Mutating a nanobody against a putative Halomonas quinol monooxygenase

The target was a putative quinol monooxygenase from Halomonas, possibly a single domain of it. Its site comprised a largely helical stretch from Gln59 to Lys79, nearby Tyr18, loop residue Leu82 and a strand from Val83 to Ile87.

Target sequence: MIYVVATSIAKEGFQDLYRESLISLVTPTRKEKGCLLYDLHQDKENASHFIFYEIWDNQSSLDKHSISEHLLAHQERTKEWLVSNDIYILDRIA

Starting nanobody: EVQLVESGGGLVQAGGSLRLSCVASGITISTRNMAWYRQPPGNERDWVATIAGGATAYADSVKGRFTVSRDNAKNTLYLQMNSLEPEDTATYYCWDANSLIWGQGTLVTVSS

Here is the predicted structure of the unmutated complex.
């Protein structure tokens, strides 16, 4: 099992466009083989701050997600819309 | 501090080959989604290739000619470019999708 927390902060003026692009990832990603959880969150105190909680059955499934057509298209669309992006690949220890 | 430094560009004749390198510091590339982009003279940056773990993807224009790989021991990303065409002339950049950091670029010129 691979646990992922992915965070991003949208640039001023791009919050709504970025949110819609992130939402567009949810249904296609949940249909991918090995996707066990894919939930998008918006920070209650910072509307430009978005967080995914993800669980993948193995590393191979996560690797295939990373080159998926929907994710690559999202990255191309949004590459200039972000202040920051951070991805944490985690083991669950409790 | 993430830094990406490209090298290996130069002048090459059409049909030739070149290998680009991107040395990373401040990150461990084996855990990252890494990509190559290129910017032809007077144009926007275009996606070339992505490597994520053991998976790779390529733009249609370079499939079968270009290969992205990495050497984890040297923390270095590679782009092997074969059967080069004048249309491949561009500044090539490596990119870390996780941090959104770009390298400074390396120029490839393909003469006819």
């Amino acid at each position: 099992m691979i646990y992922v927390v992915a965070t991003s902060i949208a640039k001023e003026g791009f919050q709504d466009l970025y949110r819609e692009s992130l939402i567009s990832l949810v249904t296609p990603t949940r249909k991918e083989k090995g996707c066990l959880l894919y939930d998008l969150h918006q920070d209650k105190e910072n509307a430009s701050h978005f967080i995914f909680y993800e669980i993948w059955d193995n590393q191979s499934s996560l690797d295939k997600h990373s080159i998926s057509e929907h994710l690559l298209a999202h990255q191309e669309r949004t590459k200039e819309w972000l202040v920051s992006n951070d991805i944490y690949i985690l083991d669950r220890i409790a | 501090e993430v830094q990406l430094v490209e090298s290996g560009g130069g002048l090459v004749q059409a049909g030739g080959s070149l290998r680009l390198s991107c040395v990373a510091s401040g990150i461990t590339i084996s855990t990252r989604n890494m990509a190559w982009y290129r910017q032809p003279p007077g144009n926007e940056r275009d996606w070339v290739a992505t490597i994520a773990g053991g998976a790779t993807a390529y733009a249609d224009s370079v499939k079968g000619r270009f290969t992205v790989s990495r050497d984890n021991a040297k923390n270095t990303l590679y782009l092997q470019m074969n059967s080069l065409e004048p249309e491949d002339t561009a500044t090539y950049y490596c990119w870390d999708a996780n941090s959104l950091i770009w390298g400074q670029g390396t120029l490839v010129t393909v003469s006819s």

All structures and binding effects were computed, not measured. Both chains are numbered sequentially, without an antibody numbering scheme. Each round mutated the binder serving as the current lead, and mutations were carried forward only when the lead changed.

Round 1. Thr50 to Val, Ala52 to Pro and Leu100 to Asp were combined. Thr50 had rested against target Leu72, Ala52 had grazed target Asp63, Ser66 and Ile67, and Leu100 had lain across target Leu82, Ser84 and Asn85. The variant was predicted to bind far less strongly than the starting design. No reliable complex emerged. Placing a charge against Leu82 may have been costly, as may constraining CDR2 with proline.

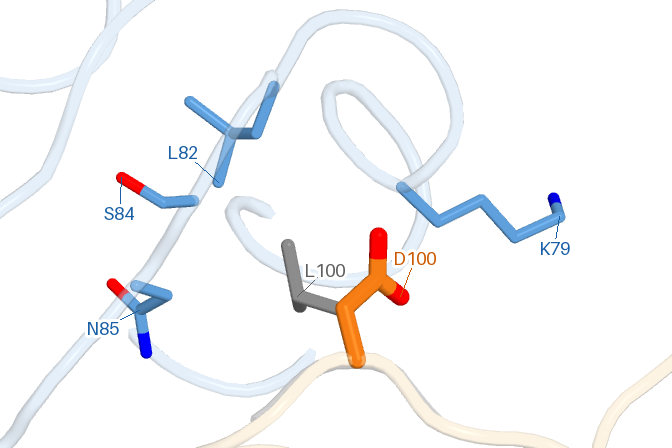
Leu100 to Asp, overlaid on the earlier pose near target Leu82, Ser84 and Asn85, with the old side chain gray, the new one orange and target residues blue. The close-ups each come from a single predicted structure, whose polar contacts are dashed; the text counts only contacts that most of the models share.

Round 2. Thr56 to Val accompanied Ala97 to Tyr and Asn98 to Tyr. Thr56 had skimmed target Ile67, both CDR3 residues had made backbone hydrogen bonds to target Asn85, and Asn98 had also met target Ile87. These mutations produced tighter predicted binding, and the variant became the current lead. Tyr97 kept its backbone bond and lay against target Gln75 and Asn85, Tyr98 covered target Asp86 and Ile87, and Val56 remained peripheral. The rings plausibly buried more surface, though no single mutation could be credited.

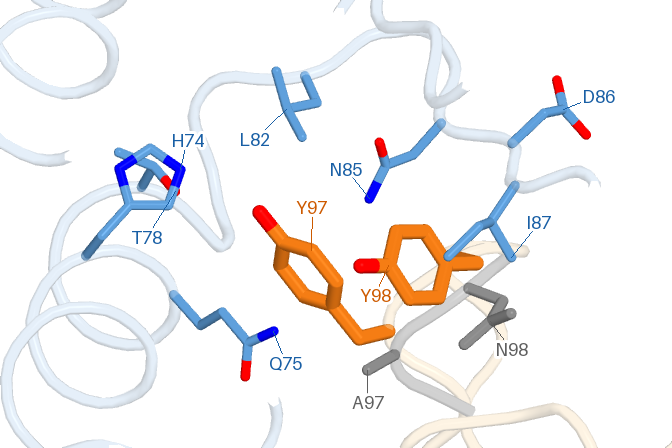
Ala97 to Tyr and Asn98 to Tyr near target Gln75, Asn85, Asp86 and Ile87.

Round 3. Thr50 to Trp, Ala55 to Asp and Val56 to Phe altered CDR2. Thr50 had contacted target Leu72, Ala55 target Asp63 and Ile67, and Val56 only the edge of Ile67. The changes left the nanobody a much weaker predicted binder, with no dependable placement. Tryptophan may have crowded Leu72, and the new aspartate may have repelled Asp63.

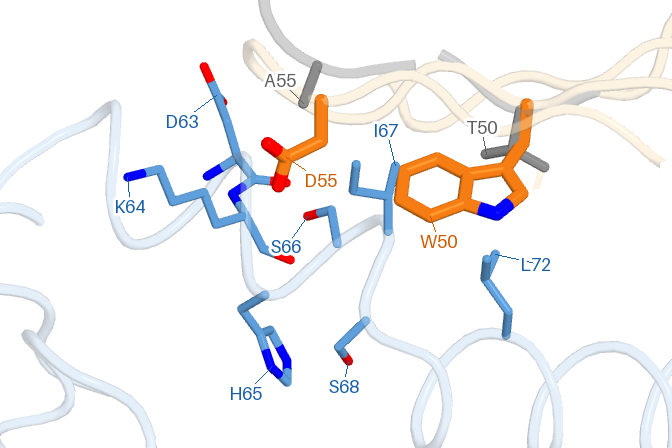
Thr50 to Trp and Ala55 to Asp, overlaid on the earlier pose near target Asp63, Ile67 and Leu72.

Round 4. Ala57 to Thr was paired with Tyr98 to Leu. Ala57 had sat against target Ile67, and Tyr98 against target Asp86 and Ile87. The variant bound far worse in the prediction, and its position was unresolved. A branched side chain may not have fitted beside Ile67, although the change at 98 could also have contributed.

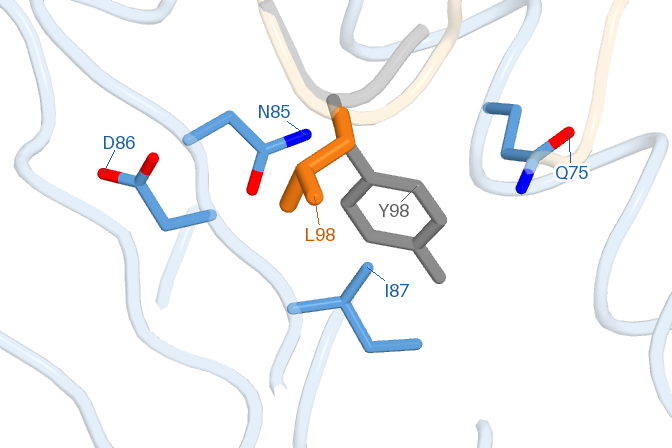
Tyr98 to Leu, overlaid on the earlier pose near target Asp86 and Ile87.

Round 5. Tyr97 to Thr and Tyr98 to Ile replaced the rings that had covered target Gln75, Asn85, Asp86 and Ile87. The variant was expected to bind about as strongly as the current lead, which was retained. Thr97 preserved the backbone bond to Asn85, and Ile98 still met Ile87. Binder Tyr37 and Gly54 lost hydrogen bonds to target Glu76 and Asp63, respectively, and binder Asp46 approached the like-charged Glu76. A backbone bond and a hydrophobic contact apparently sufficed without the rings.

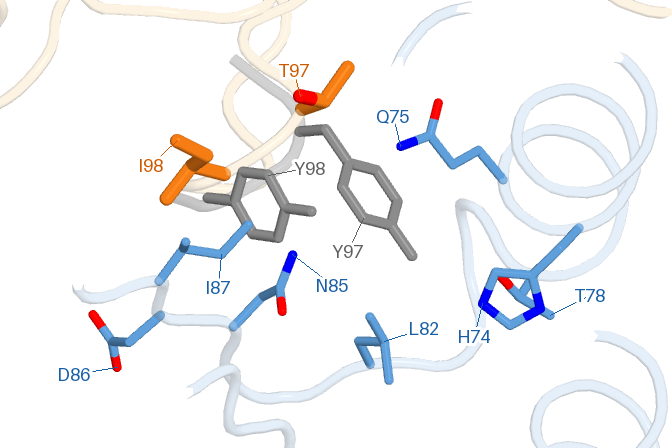
Tyr97 to Thr and Tyr98 to Ile near target Gln75, Asn85 and Ile87.

Round 6. Gly53 to Lys and Val56 to Tyr changed residues that had only brushed target Asp63 and Ile67, respectively. Predicted binding was essentially unaltered, and the lead stood. Lys53 reached target Gln59, while Tyr56 stayed marginal. Binder Arg45 gained a salt bridge to target Glu80 and binder Tyr97 a hydrogen bond to target Thr78, but binder Asp46 neared target Glu76. Both mutated positions were probably too exposed to matter much.

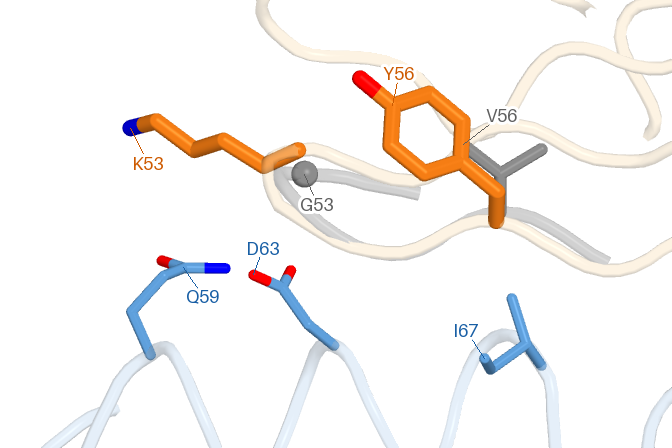
Gly53 to Lys and Val56 to Tyr near target Gln59, Asp63 and Ile67.

Round 7. Ala57 to Leu came with Ser99 to Lys. Ala57 had abutted target Ile67, whereas Ser99 had scarcely reached target Asn85. The pair made the nanobody a far weaker binder in the model, with no convincing complex. As in round 4, enlarging residue 57 was a possible cause, but the lysine could not be excluded.

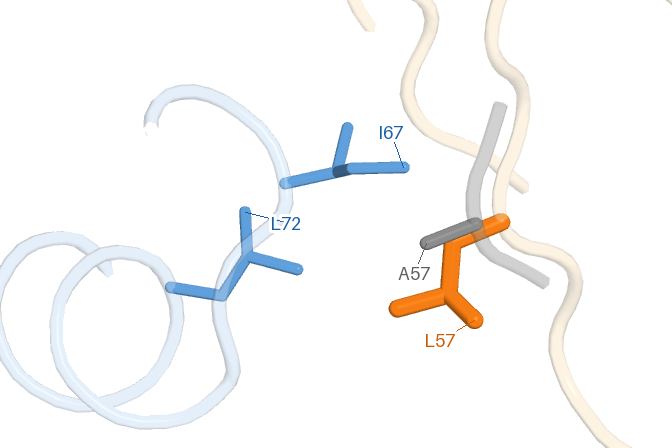
Ala57 to Leu near target Ile67 and Leu72.

Round 8. Ala52 to Val, Gly54 to Gln and Val56 to Asn were tested together. Ala52 had lightly touched target Asp63, Ser66 and Ile67, the Gly54 backbone had hydrogen-bonded to Asp63, and Val56 had grazed Ile67. The variant was computed to bind about as well, leaving the lead unchanged. Val52 settled against Ser66, Gln54 kept the backbone bond, and Asn56 remained peripheral. Binder Asn33 lost its hydrogen bond to Ser66, perhaps offsetting the added packing.

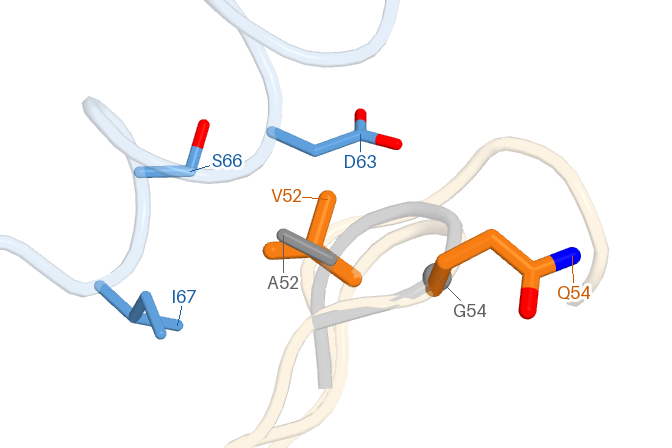
Ala52 to Val and Gly54 to Gln near target Asp63, Ser66 and Ile67.

Round 9. Tyr98 to Asn was combined with Leu100 to Phe. Tyr98 had covered target Asp86 and Ile87, and Leu100 target Leu82, Ser84 and Asn85. The variant appeared, in the prediction, to bind far less strongly than the current lead. Phe100 kept the same partners, but Asn98 made only glancing contact with Asn85 and Ile87, and binder Tyr37 left target Lys79. Reduced hydrophobic cover of Ile87 was a likely factor, though phenylalanine may also have shifted the fit.

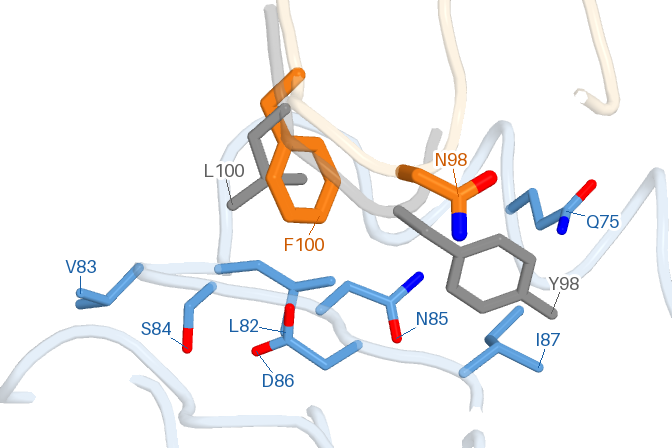
Leu100 to Phe and Tyr98 to Asn near target Leu82, Ser84, Asn85 and Ile87.

Round 10. Asn33 to Tyr and Tyr98 to Gln replaced a CDR1 residue hydrogen-bonded to target Ser66 and the ring over target Asp86 and Ile87. The result was much weaker predicted binding, without a trustworthy pose. Glutamine again put a polar group beside Ile87, and tyrosine may have been too bulky near Ser66.

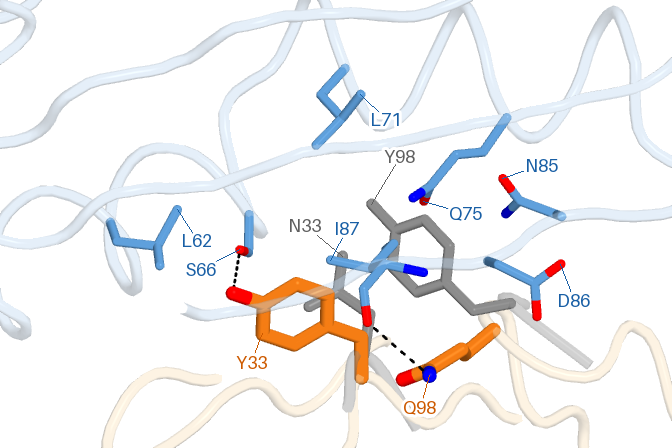
Tyr98 to Gln and Asn33 to Tyr near target Ser66, Gln75 and Ile87.

Round 11. Ala55 to Ile, Ala57 to Met and Tyr97 to Ser were introduced. Both alanines had contacted target Ile67, Ala55 also target Asp63, and Tyr97 target Gln75 and Asn85. This left the nanobody a far poorer predicted binder that could not be placed reliably. Since a small residue at 97 had been tolerated in round 5, crowding around Ile67 seemed the likelier cause.

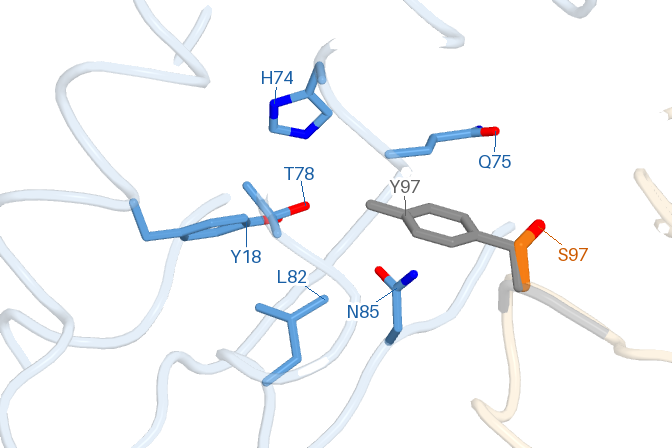
Tyr97 to Ser, overlaid on the earlier pose near target Gln75, Thr78 and Asn85.

Round 12. Gly54 to Ala was paired with Ala57 to Phe. The Gly54 backbone had bonded to target Asp63, and Ala57 had faced target Ile67. The variant was modelled as binding far worse, with no settled arrangement. Position 54 had accepted glutamine in round 8, which pointed to the ring at 57 as the obstacle.

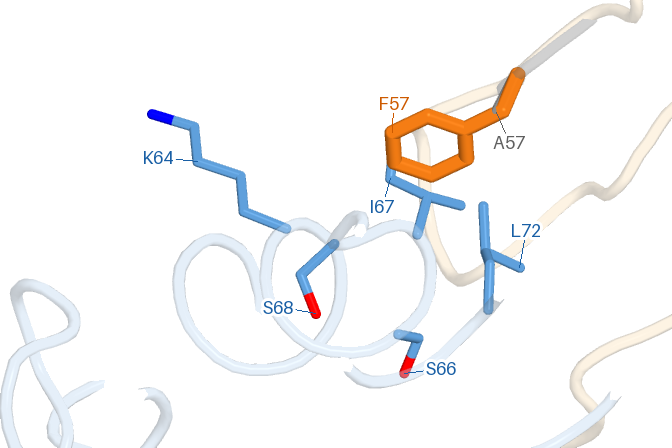
Ala57 to Phe, overlaid on the earlier pose near target Ile67 and Leu72.

Round 13. Ala57 to Asp and Tyr97 to Lys placed charges where the binder had met target Ile67 and target Gln75 and Asn85, respectively. The variant was predicted to bind much less strongly than the current lead, and its docking was uncertain. Aspartate against hydrophobic Ile67 probably carried a desolvation cost, while the lysine's share was unknown.

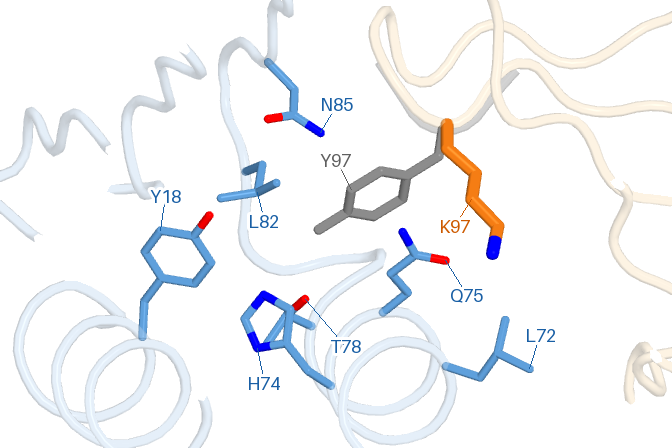
Tyr97 to Lys, overlaid on the earlier pose near target Gln75, Thr78 and Asn85.

Round 14. Ala55 to Met accompanied Leu100 to Ile. Ala55 had touched target Asp63 and Ile67, and Leu100 target Leu82, Ser84 and Asn85. The mutations produced little change in computed binding, so the lead was kept. Both residues retained their partners, and Met55 also reached target Lys64. The binder gained the Arg45 salt bridge of round 6, but repeated the hydrogen-bond losses and like-charge approach of round 5. Flexible methionine presumably found room, while isoleucine conserved the aliphatic contact.

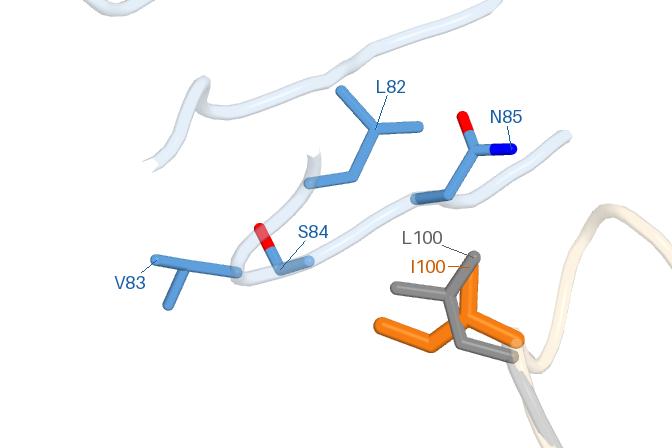
Leu100 to Ile near target Leu82, Val83, Ser84 and Asn85.

Round 15. Arg32 to Trp and Asn33 to Gln altered CDR1. Arg32 had lacked a persistent target contact, and Asn33 had hydrogen-bonded to target Ser66. The pair made the nanobody a stronger predicted binder, and this variant became the current lead. Trp32 lay against target Leu62, Ile87 and Ile89, while Gln33 bonded to both the Ser66 backbone and target Gln75. Binder Tyr37 lost its packing against target Lys79. The gain could have come from hydrophobic burial, the longer amide's reach, or both.

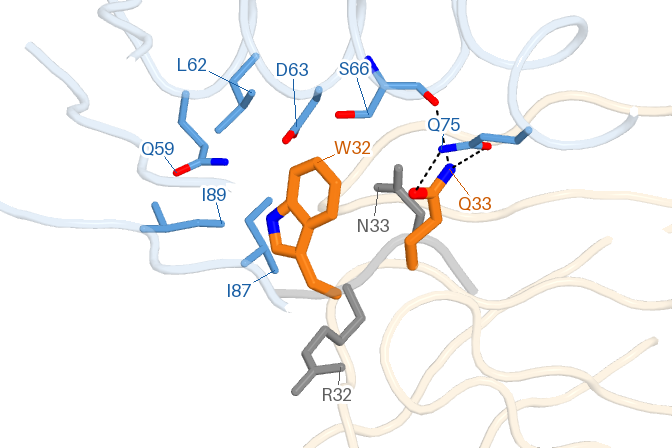
Arg32 to Trp and Asn33 to Gln near target Leu62, Ser66, Gln75, Ile87 and Ile89.

Round 16. Trp32 to Arg was combined with Gly54 to Ala. Trp32 had covered target Leu62, Ile87 and Ile89, and the Gly54 backbone had bonded to target Asp63. The variant was predicted to bind better and became the current lead. Arg32 only grazed Ile87, and Ala54 only grazed Asp63. Binder Tyr37 regained target Lys79, Ala52 shifted from target Ser66 to Asp63, and Tyr97 bonded to target Thr78, although Tyr97 and Tyr98 lost packing against target Asn85. These contacts did not clearly explain the gain, but tryptophan was evidently dispensable.

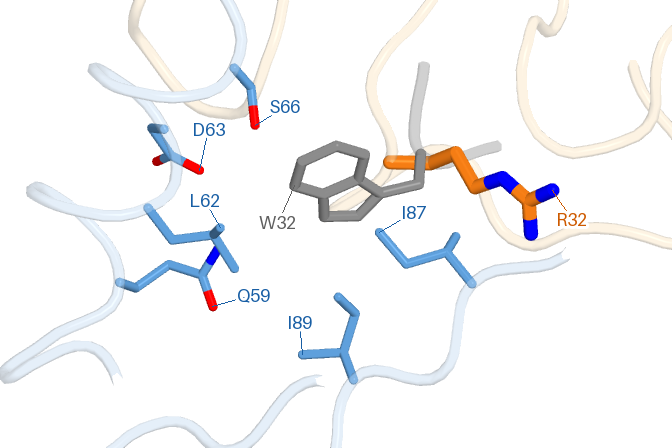
Trp32 to Arg near target Leu62, Ile87 and Ile89.

The round 16 variant was the best overall, with a confidently modelled interface and far stronger predicted binding than the starting design. It carried Asn33 to Gln, Gly54 to Ala, Thr56 to Val, Ala97 to Tyr and Asn98 to Tyr.

Final nanobody: EVQLVESGGGLVQAGGSLRLSCVASGITISTRQMAWYRQPPGNERDWVATIAGAAVAYADSVKGRFTVSRDNAKNTLYLQMNSLEPEDTATYYCWDYYSLIWGQGTLVTVSS

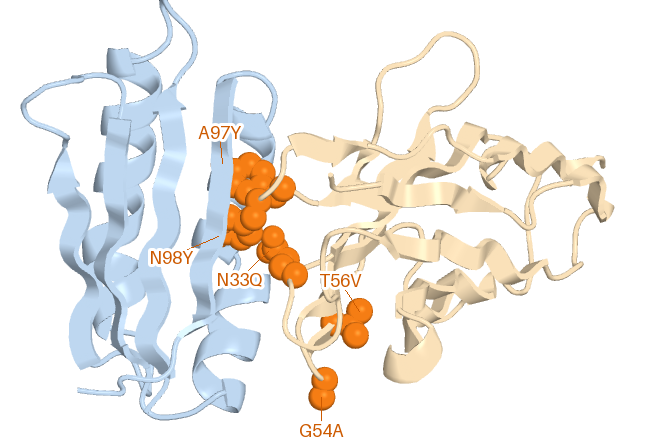
The final complex, with the target pale blue, the binder pale orange and side chains differing from the start shown as orange spheres.

Along the target strand, the predictions favored a binder whose CDR3 combined backbone hydrogen bonds to Asn85 and Asp86 with hydrophobic cover. This meant tyrosine at 97 against target Gln75, Thr78 and Lys79, tyrosine at 98 over target Ile87, and leucine at 100 beside target Leu82. Threonine at 97 with isoleucine at 98 was tolerated, as was isoleucine at 100.

On the helical surface, the predictions favored binder Gln33 bridging target Ser66 and Gln75, binder Trp47 and Thr50 against target Leu72, binder Tyr37 against target Glu76 and Lys79, and alanine at 57 against target Ile67. Binder positions 53, 54 and 56 were comparatively permissive, and 55 accepted methionine. Every variant that replaced Ala57 or Thr50 was predicted to bind far worse, as were those with polar amides replacing Tyr98, tyrosine at 33, aspartate at 55, or aspartate or phenylalanine at 100. These are the changes to avoid, with the caveat that none was tested alone.